User: The target is the S-layer homology domain-containing protein from Tepidanaerobacter syntrophicus.

Target sequence: MSRGITTGTAEGIFSPQEQLTRSQYLVMLMRAYGIEPDAQPKDNFLDAGSTYYTGYLAAAKRLNITKGIGSNLFAPERPITRQEMFTLLYNTLKELGELPVGTTGTTLESFRDADKVAPWAKEAMEYLAKTGMVRGSDGLLTPESIATRAEMAQVLYNLL

Starting binder sequence: MSEKKESEEKEEKIQKKLARIFRTLVETALEEVGLSLEEAIEYGKEWFEFFESQTDDEEYLKALRKAFDEVVEELKEEFEKKKKKKEEEEEER

This is the structural model for those sequences.
């Protein structure tokens, strides 16, 4: 897999502040909502490998939870950005019919860095901001920042 | 009286959601790095303490404790099953 990338139990495995990869987040999200992995994946991303997340990637592709990052790639080992995290969340909830209802009156325009939200993340970020699941910090969304395990867990708690 | 009953129902729903979250966090780490049972429980405890630090909501905190206890018990059962399955396979002798 990798030459010593981020696996030490004493160095960060027990830290909520550790960065989260795209596959780690996706598997956690799908498990939290009871979505089972494909046991015999037939149509998967080219980089889905053969490991614990492989069946989840196939299921996510089949269920339209993600389209990957283009060219039939998912980039499972890449750190996930906040806007990617929220987009996967939004797509998952939308497919399950579990999107939260209600509104806080908040819009993306109330954040000073709303223009940093990628076009493909805009629908998700707008919805989640309106329902209060994306609150930002000091008037900023930081959509391009790398998400932490703690941020993911807090978001899932607020929704679940 | 009816507020108490509604509170208990809300607490139970929160407990189930939190248990799912804990289970997801710990089991994914187990699969990723192969934690021992003790390490998995310690990982779950770190998450418990993190969530505990985020609020003073008494109803949430009660649900959080129950969810953590439930997941610890589930981890013990799952680890025992994994141990027995590995022993039956004996492929590394």

All structures and binding changes here are computed predictions, not observations.

The binder's Thr24, in helix 1, rests against target Met28. Does p.Thr24Ile improve binding?

Expert: Yes, an improvement is predicted, and this mutant becomes the current lead. Isoleucine keeps that contact and adds target Ala32 and Leu156. A larger, nonpolar side chain probably suits this hydrophobic patch better than a hydroxyl does.

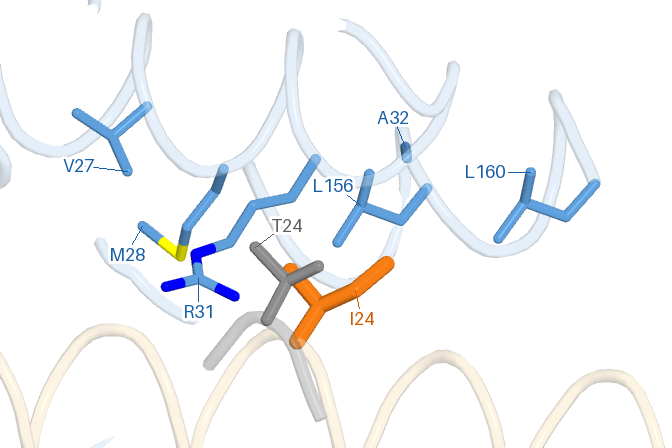
The p.Thr24Ile site near target Met28, Ala32 and Leu156, with the old side chain gray, the new one orange and target residues blue. Dashes in these pictures mark polar contacts in a single prediction; the text counts only contacts that most of the models share.

User: Binder Trp47, in helix 2, contacts target Pro16, Arg149, Ala150 and Ala153. True or false: p.Trp47Asp weakens binding.

Expert: True, predicted binding is far weaker. Aspartate forms a salt bridge with target Arg149, but two salt bridges from binder helix 1 disappear. One charge pair apparently cannot replace the broad ring.

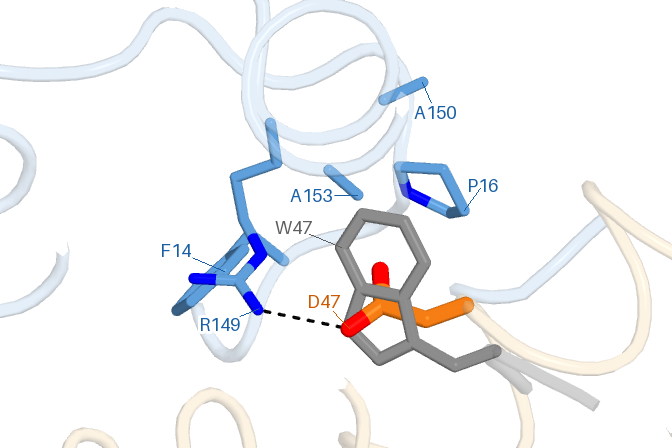
The p.Trp47Asp site with target Pro16, Arg149, Ala150 and Ala153.

User: Next come p.Arg20Lys, p.Glu31Ser and p.Glu58Pro. Binder Arg20 hydrogen-bonds to the target's Ala32 backbone and touches its Leu160. Binder Glu31 pairs with target Arg31 and touches target Tyr52, while Glu58, in helix 3, has no lasting contact. Is binding raised, lowered or preserved?

Expert: Raised, by prediction, making this the current lead. Lys20 keeps arginine's contacts and adds packing against target Ala32. Ser31 hydrogen-bonds to target Arg31, and Pro58 makes no steady contact. Three salt bridges are lost overall, so they seem dispensable, but no single edit can be credited.

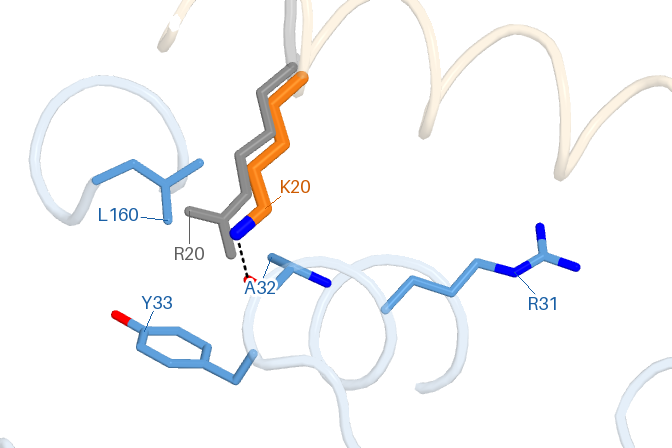
The p.Arg20Lys site with target Ala32 and Leu160.

User: Binder Thr28 touches target Met28 and hydrogen-bonds to target Arg31. Binder Phe50 lies against target Pro16 and Ala150. Do p.Thr28Asp and p.Phe50Tyr improve binding?

Expert: Yes, the model favors them, and both join the current lead. Asp28 stays against target Met28 and trades the hydrogen bond for a salt bridge with target Arg149. Tyr50 keeps the same ring contacts. The new charge pair may help, though the edits are not separated.

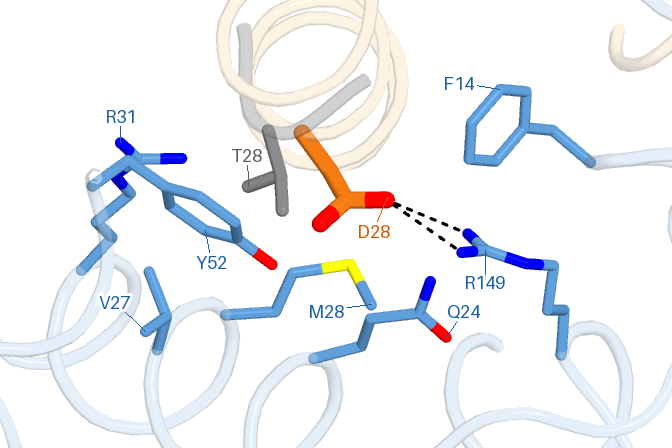
The p.Thr28Asp site with target Met28, Arg31 and Arg149.

User: In this lead, binder Trp47 has the same four partners. True or false: p.Trp47Asp weakens binding here.

Expert: True, a large drop is predicted again. Aspartate pairs with target Arg149, but the ring's packing goes, and binder Glu46 loses target Ser15 and Pro16. A few new helix 1 contacts apparently cannot compensate.

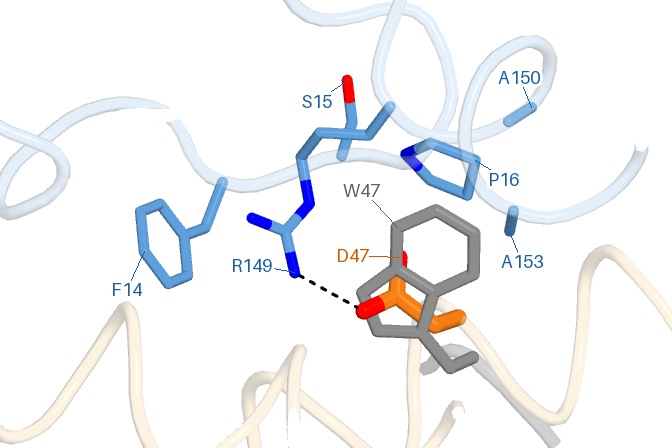
The p.Trp47Asp site with target Ser15, Pro16 and Arg149.

User: Binder Ile21 touches target Tyr157, and binder Asp28 engages target Met28 and Arg149. What do p.Ile21Val and p.Asp28Pro do to binding?

Expert: They lower it sharply in the prediction. Val21 touches target Leu156 and Tyr157, but Pro28 meets only target Arg31, and binder Lys20 loses its hydrogen bond. Proline removes the salt bridge and may distort helix 1, although valine could share the blame.

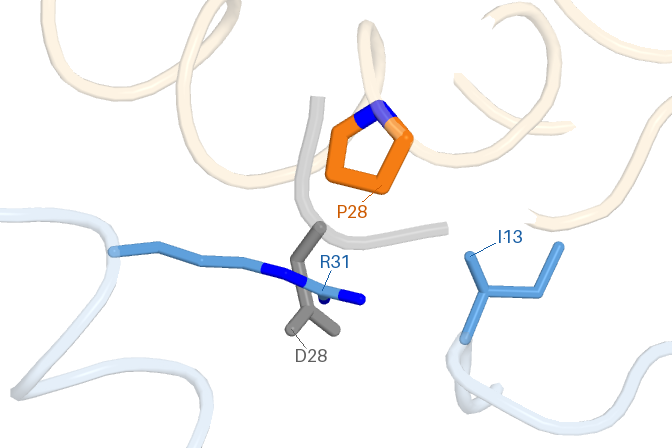
The p.Asp28Pro site with target Ile13 and Arg31, the old binder laid onto the new pose.

User: Binder Glu32 touches target Phe14 and hydrogen-bonds to target Gln24 and Tyr52. Binder Glu46 contacts target Ser15 and Pro16, beside the Trp47 site. Do p.Glu32Ala, p.Glu46Gln and p.Trp47Glu improve binding?

Expert: No, a large regression is predicted. Ala32 still touches target Gln24 and Tyr52, without hydrogen bonds, while Gln46 and Glu47 only graze the target. Losing tryptophan is a plausible cause, but the three edits are entangled.

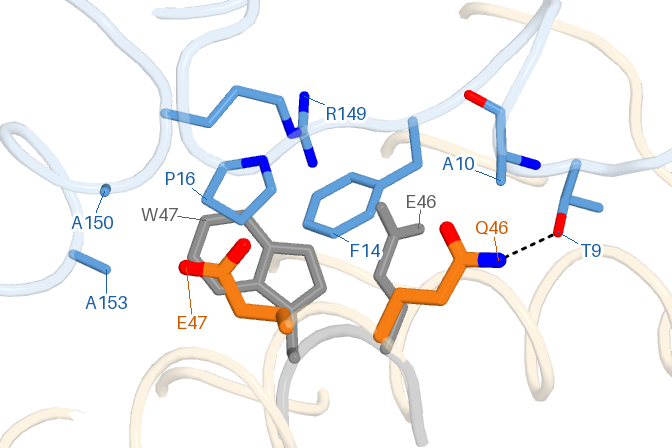
The p.Trp47Glu and p.Glu46Gln sites with target Phe14, Pro16 and Arg149.

User: Binder Ile14 and Leu18 both lean on target Tyr157, and Trp47 covers the patch around target Ala150. True or false: p.Ile14Thr, p.Leu18Met and p.Trp47Met together weaken binding.

Expert: True, this mutant is predicted to be far weaker, with no reliable bound arrangement from which to read contacts. Disturbing two hydrophobic patches at once may be too much.

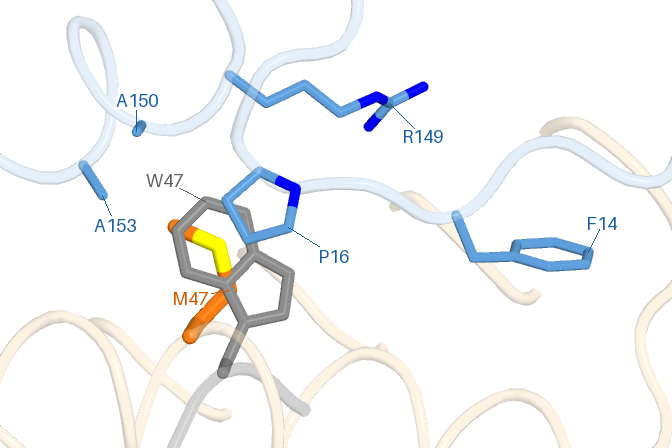
The p.Trp47Met site with target Pro16, Arg149 and Ala150.

User: Take binder Leu18 alone, against target Tyr157. Does p.Leu18Trp raise, lower or preserve binding?

Expert: It lowers predicted binding greatly. Tryptophan still touches target Tyr157, but the distant binder Glu32 loses packing with target Gln24 and a hydrogen bond to target Tyr52. The bulky ring may disturb how helix 1 sits.

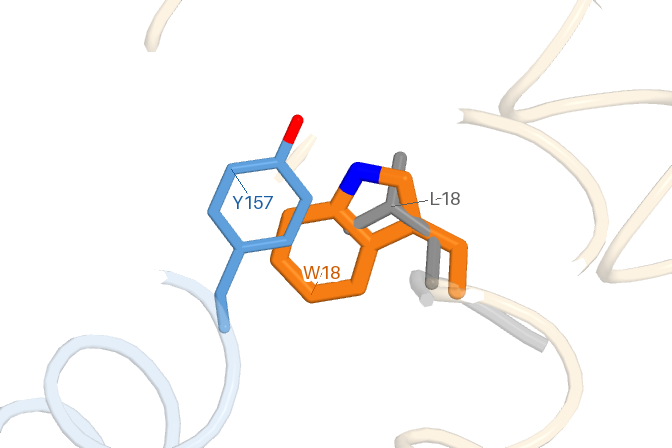
The p.Leu18Trp site with target Tyr157.

User: Binder Phe51, in helix 2, rests on target Ala153. Is p.Phe51Gln an improvement?

Expert: No, the prediction is far worse, and the binder cannot be placed with confidence. A polar amide probably suits this nonpolar spot poorly, and the ring may also support the binder's fold.

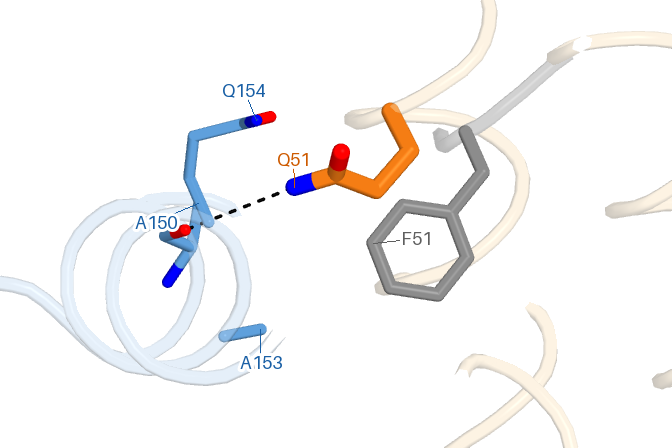
The p.Phe51Gln site with target Ala150, Ala153 and Gln154.

User: Binder Lys20 hydrogen-bonds to the target's Ala32 backbone and touches its Leu160. Binder Ala29 meets target Phe14. True or false: p.Lys20Met with p.Ala29Leu weakens binding.

Expert: True, predicted binding falls. Met20 retains only target Leu160, and Leu29 gains no new partner. Methionine's side chain cannot donate the hydrogen bond, a likely cost, though leucine might also crowd its site.

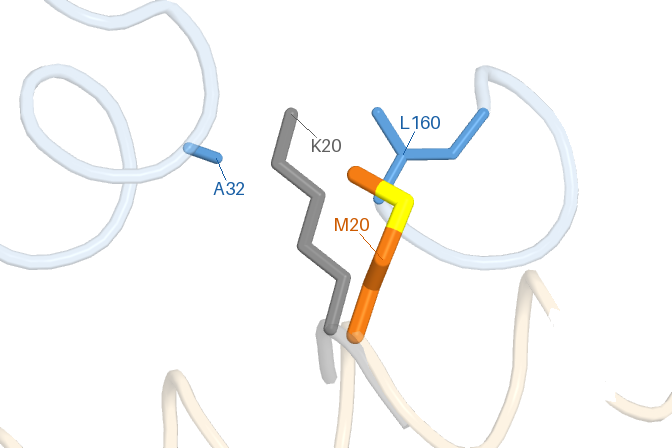
The p.Lys20Met site with target Ala32 and Leu160.

User: Binder Lys13 has no lasting target contact, while binder Glu32 engages target Phe14, Gln24 and Tyr52. How do p.Lys13Arg and p.Glu32Ala affect binding?

Expert: They raise it in the model, and this mutant becomes the current lead. Arg13 makes no steady contact either. Ala32 gives up both hydrogen bonds but stays against target Phe14 and Tyr52. A small nonpolar residue may suit those rings, though the contacts do not settle which edit helps.

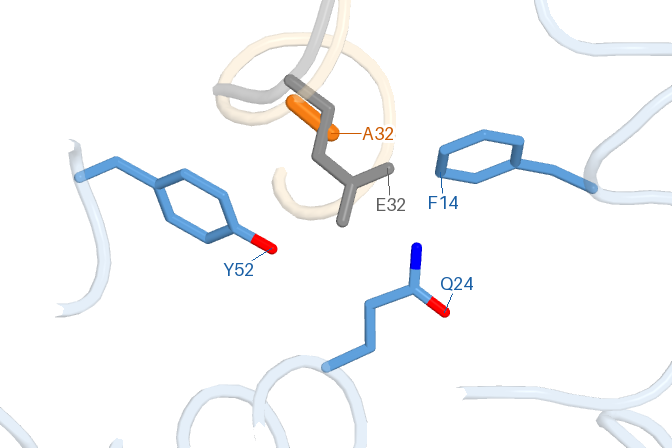
The p.Glu32Ala site with target Phe14, Gln24 and Tyr52.

User: Binder Trp47 still covers target Pro16, Arg149, Ala150 and Ala153. Does p.Trp47Asp improve this lead?

Expert: No, a regression is predicted. The binder shifts, and Asp47 bonds with target Ser15 and Arg149, while binder Ala29 and Ala32 leave target Phe14. Polar contacts again seem a poor exchange for nonpolar packing.

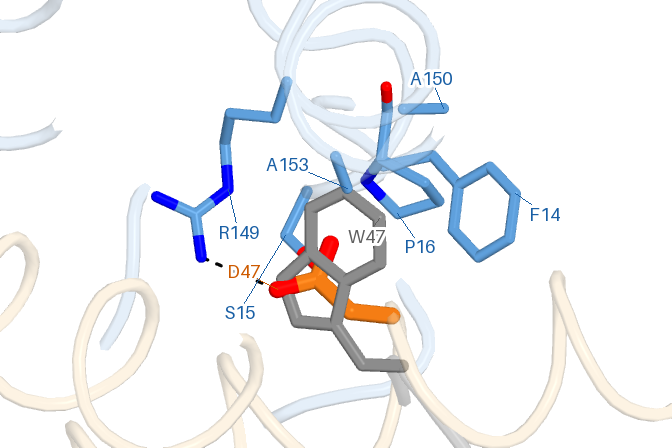
The p.Trp47Asp site with target Phe14, Ser15 and Arg149.

User: Binder Leu18 still touches target Tyr157. True or false: p.Leu18Trp weakens the current lead.

Expert: True, it is modelled as weaker. Tryptophan keeps the same partner and gains none. The contacts do not explain the loss, although excess bulk would fit both results for this edit.

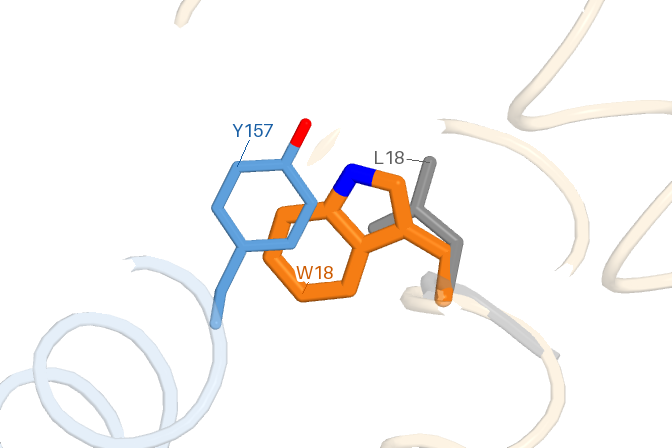
The p.Leu18Trp site beside target Tyr157.

User: Binder Glu27 only brushes target Arg31. Does p.Glu27Trp raise, lower or preserve binding?

Expert: It lowers predicted binding. Tryptophan hardly reaches target Arg31 either, and binder Ser31 loses target Tyr52. The edit may give up a helpful negative charge while leaving the ring unburied.

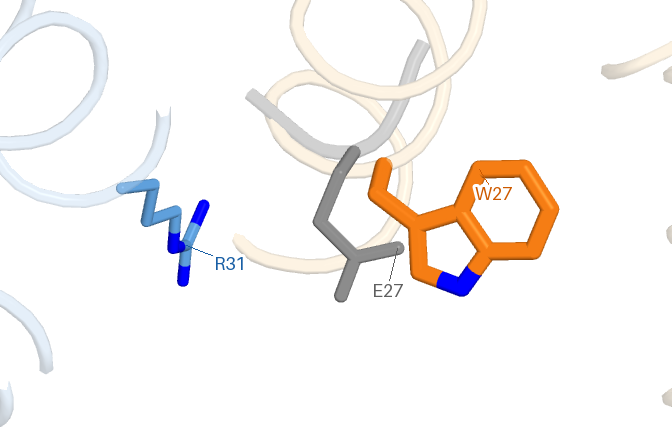
The p.Glu27Trp site with target Arg31.

User: Binder Leu18 touches target Tyr157. Binder Glu46 hydrogen-bonds to target Ser15 and touches target Pro16, but lies near the like-charged target Glu11. Do p.Leu18Trp and p.Glu46Gln improve binding?

Expert: No, a large regression is predicted. Gln46 removes the like-charge pairing and keeps its packing, but loses the hydrogen bond. Trp18 stays on target Tyr157, which binder Tyr60 leaves. Tryptophan is already unfavorable alone, so glutamine's share is uncertain.

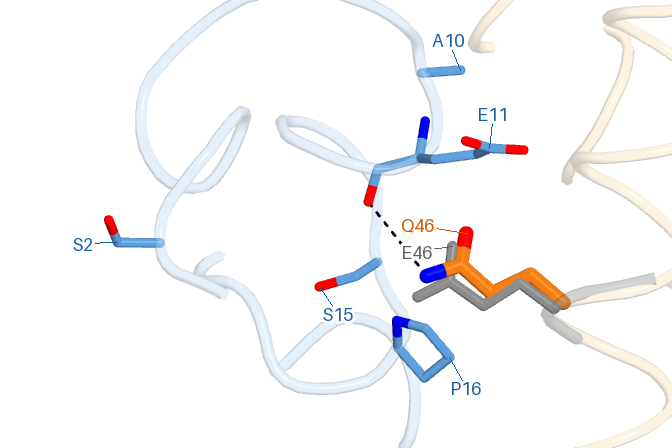
The p.Glu46Gln site with target Glu11, Ser15 and Pro16.

User: Binder Lys17 touches target Tyr157 and Leu160 and hydrogen-bonds to their backbones. Binder Lys20 bonds to the target's Ala32 backbone. True or false: p.Lys17Trp with p.Lys20Asn weakens binding.

Expert: True, predicted binding is far weaker, and no dependable complex emerges. The lysines probably supply both reach and hydrogen-bond donors that a bulky ring and a short amide cannot match, though their roles are not separated.

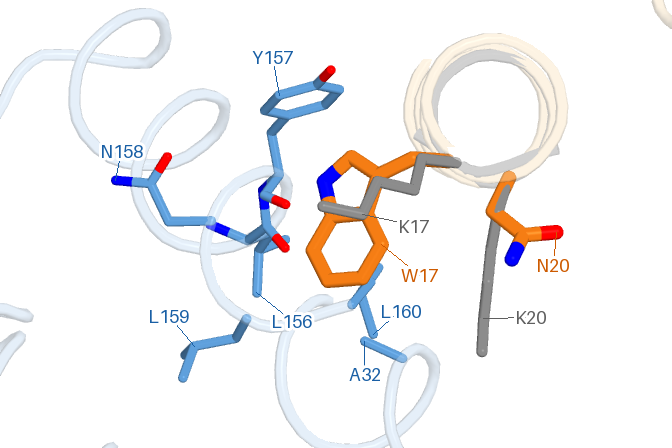
The p.Lys17Trp and p.Lys20Asn sites with target Ala32, Tyr157 and Leu160, the mutant laid onto the earlier pose.

User: Which design is best overall, and what does this target want?

Expert: The best carries p.Lys13Arg, p.Arg20Lys, p.Thr24Ile, p.Thr28Asp, p.Glu31Ser, p.Glu32Ala, p.Phe50Tyr and p.Glu58Pro. It is predicted to bind far better than the start, with a confidently modelled interface.

Final binder sequence: MSEKKESEEKEERIQKKLAKIFRILVEDALSAVGLSLEEAIEYGKEWFEYFESQTDDPEYLKALRKAFDEVVEELKEEFEKKKKKKEEEEEER

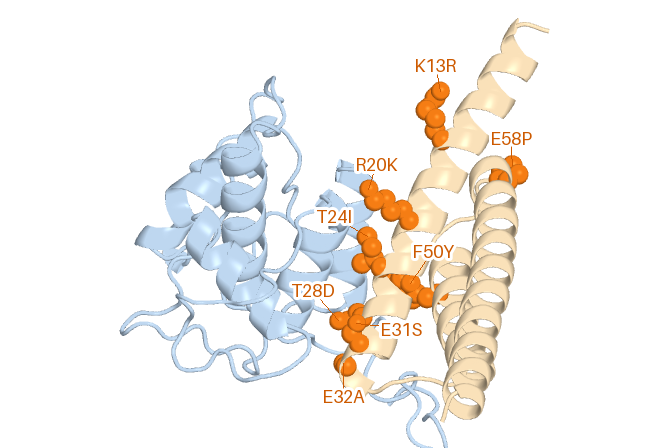
The final complex, with the target pale blue, the binder pale orange and side chains that differ from the start as orange spheres.

The predictions favor two packed helices. In binder helix 2, they favor the aromatic Trp47 and Phe51, with Tyr50 alongside, over target Pro16, Ala150 and Ala153. In helix 1, they favor aliphatic side chains: Leu18 against target Tyr157, and Ile24 against target Met28 and Ala32.

Support for other positions comes from combined edits. Those favor long donors, binder Lys17 and Lys20, reaching the target backbone, an acidic binder Asp28 opposite target Arg149, and small residues at binder positions 31 and 32 near target Tyr52.

The predictions disfavor acids at binder position 47, glutamine at 51, tryptophan at 18 or 27 and, less certainly, proline at 28. A new salt bridge does not appear to repay the loss of a well-packed ring.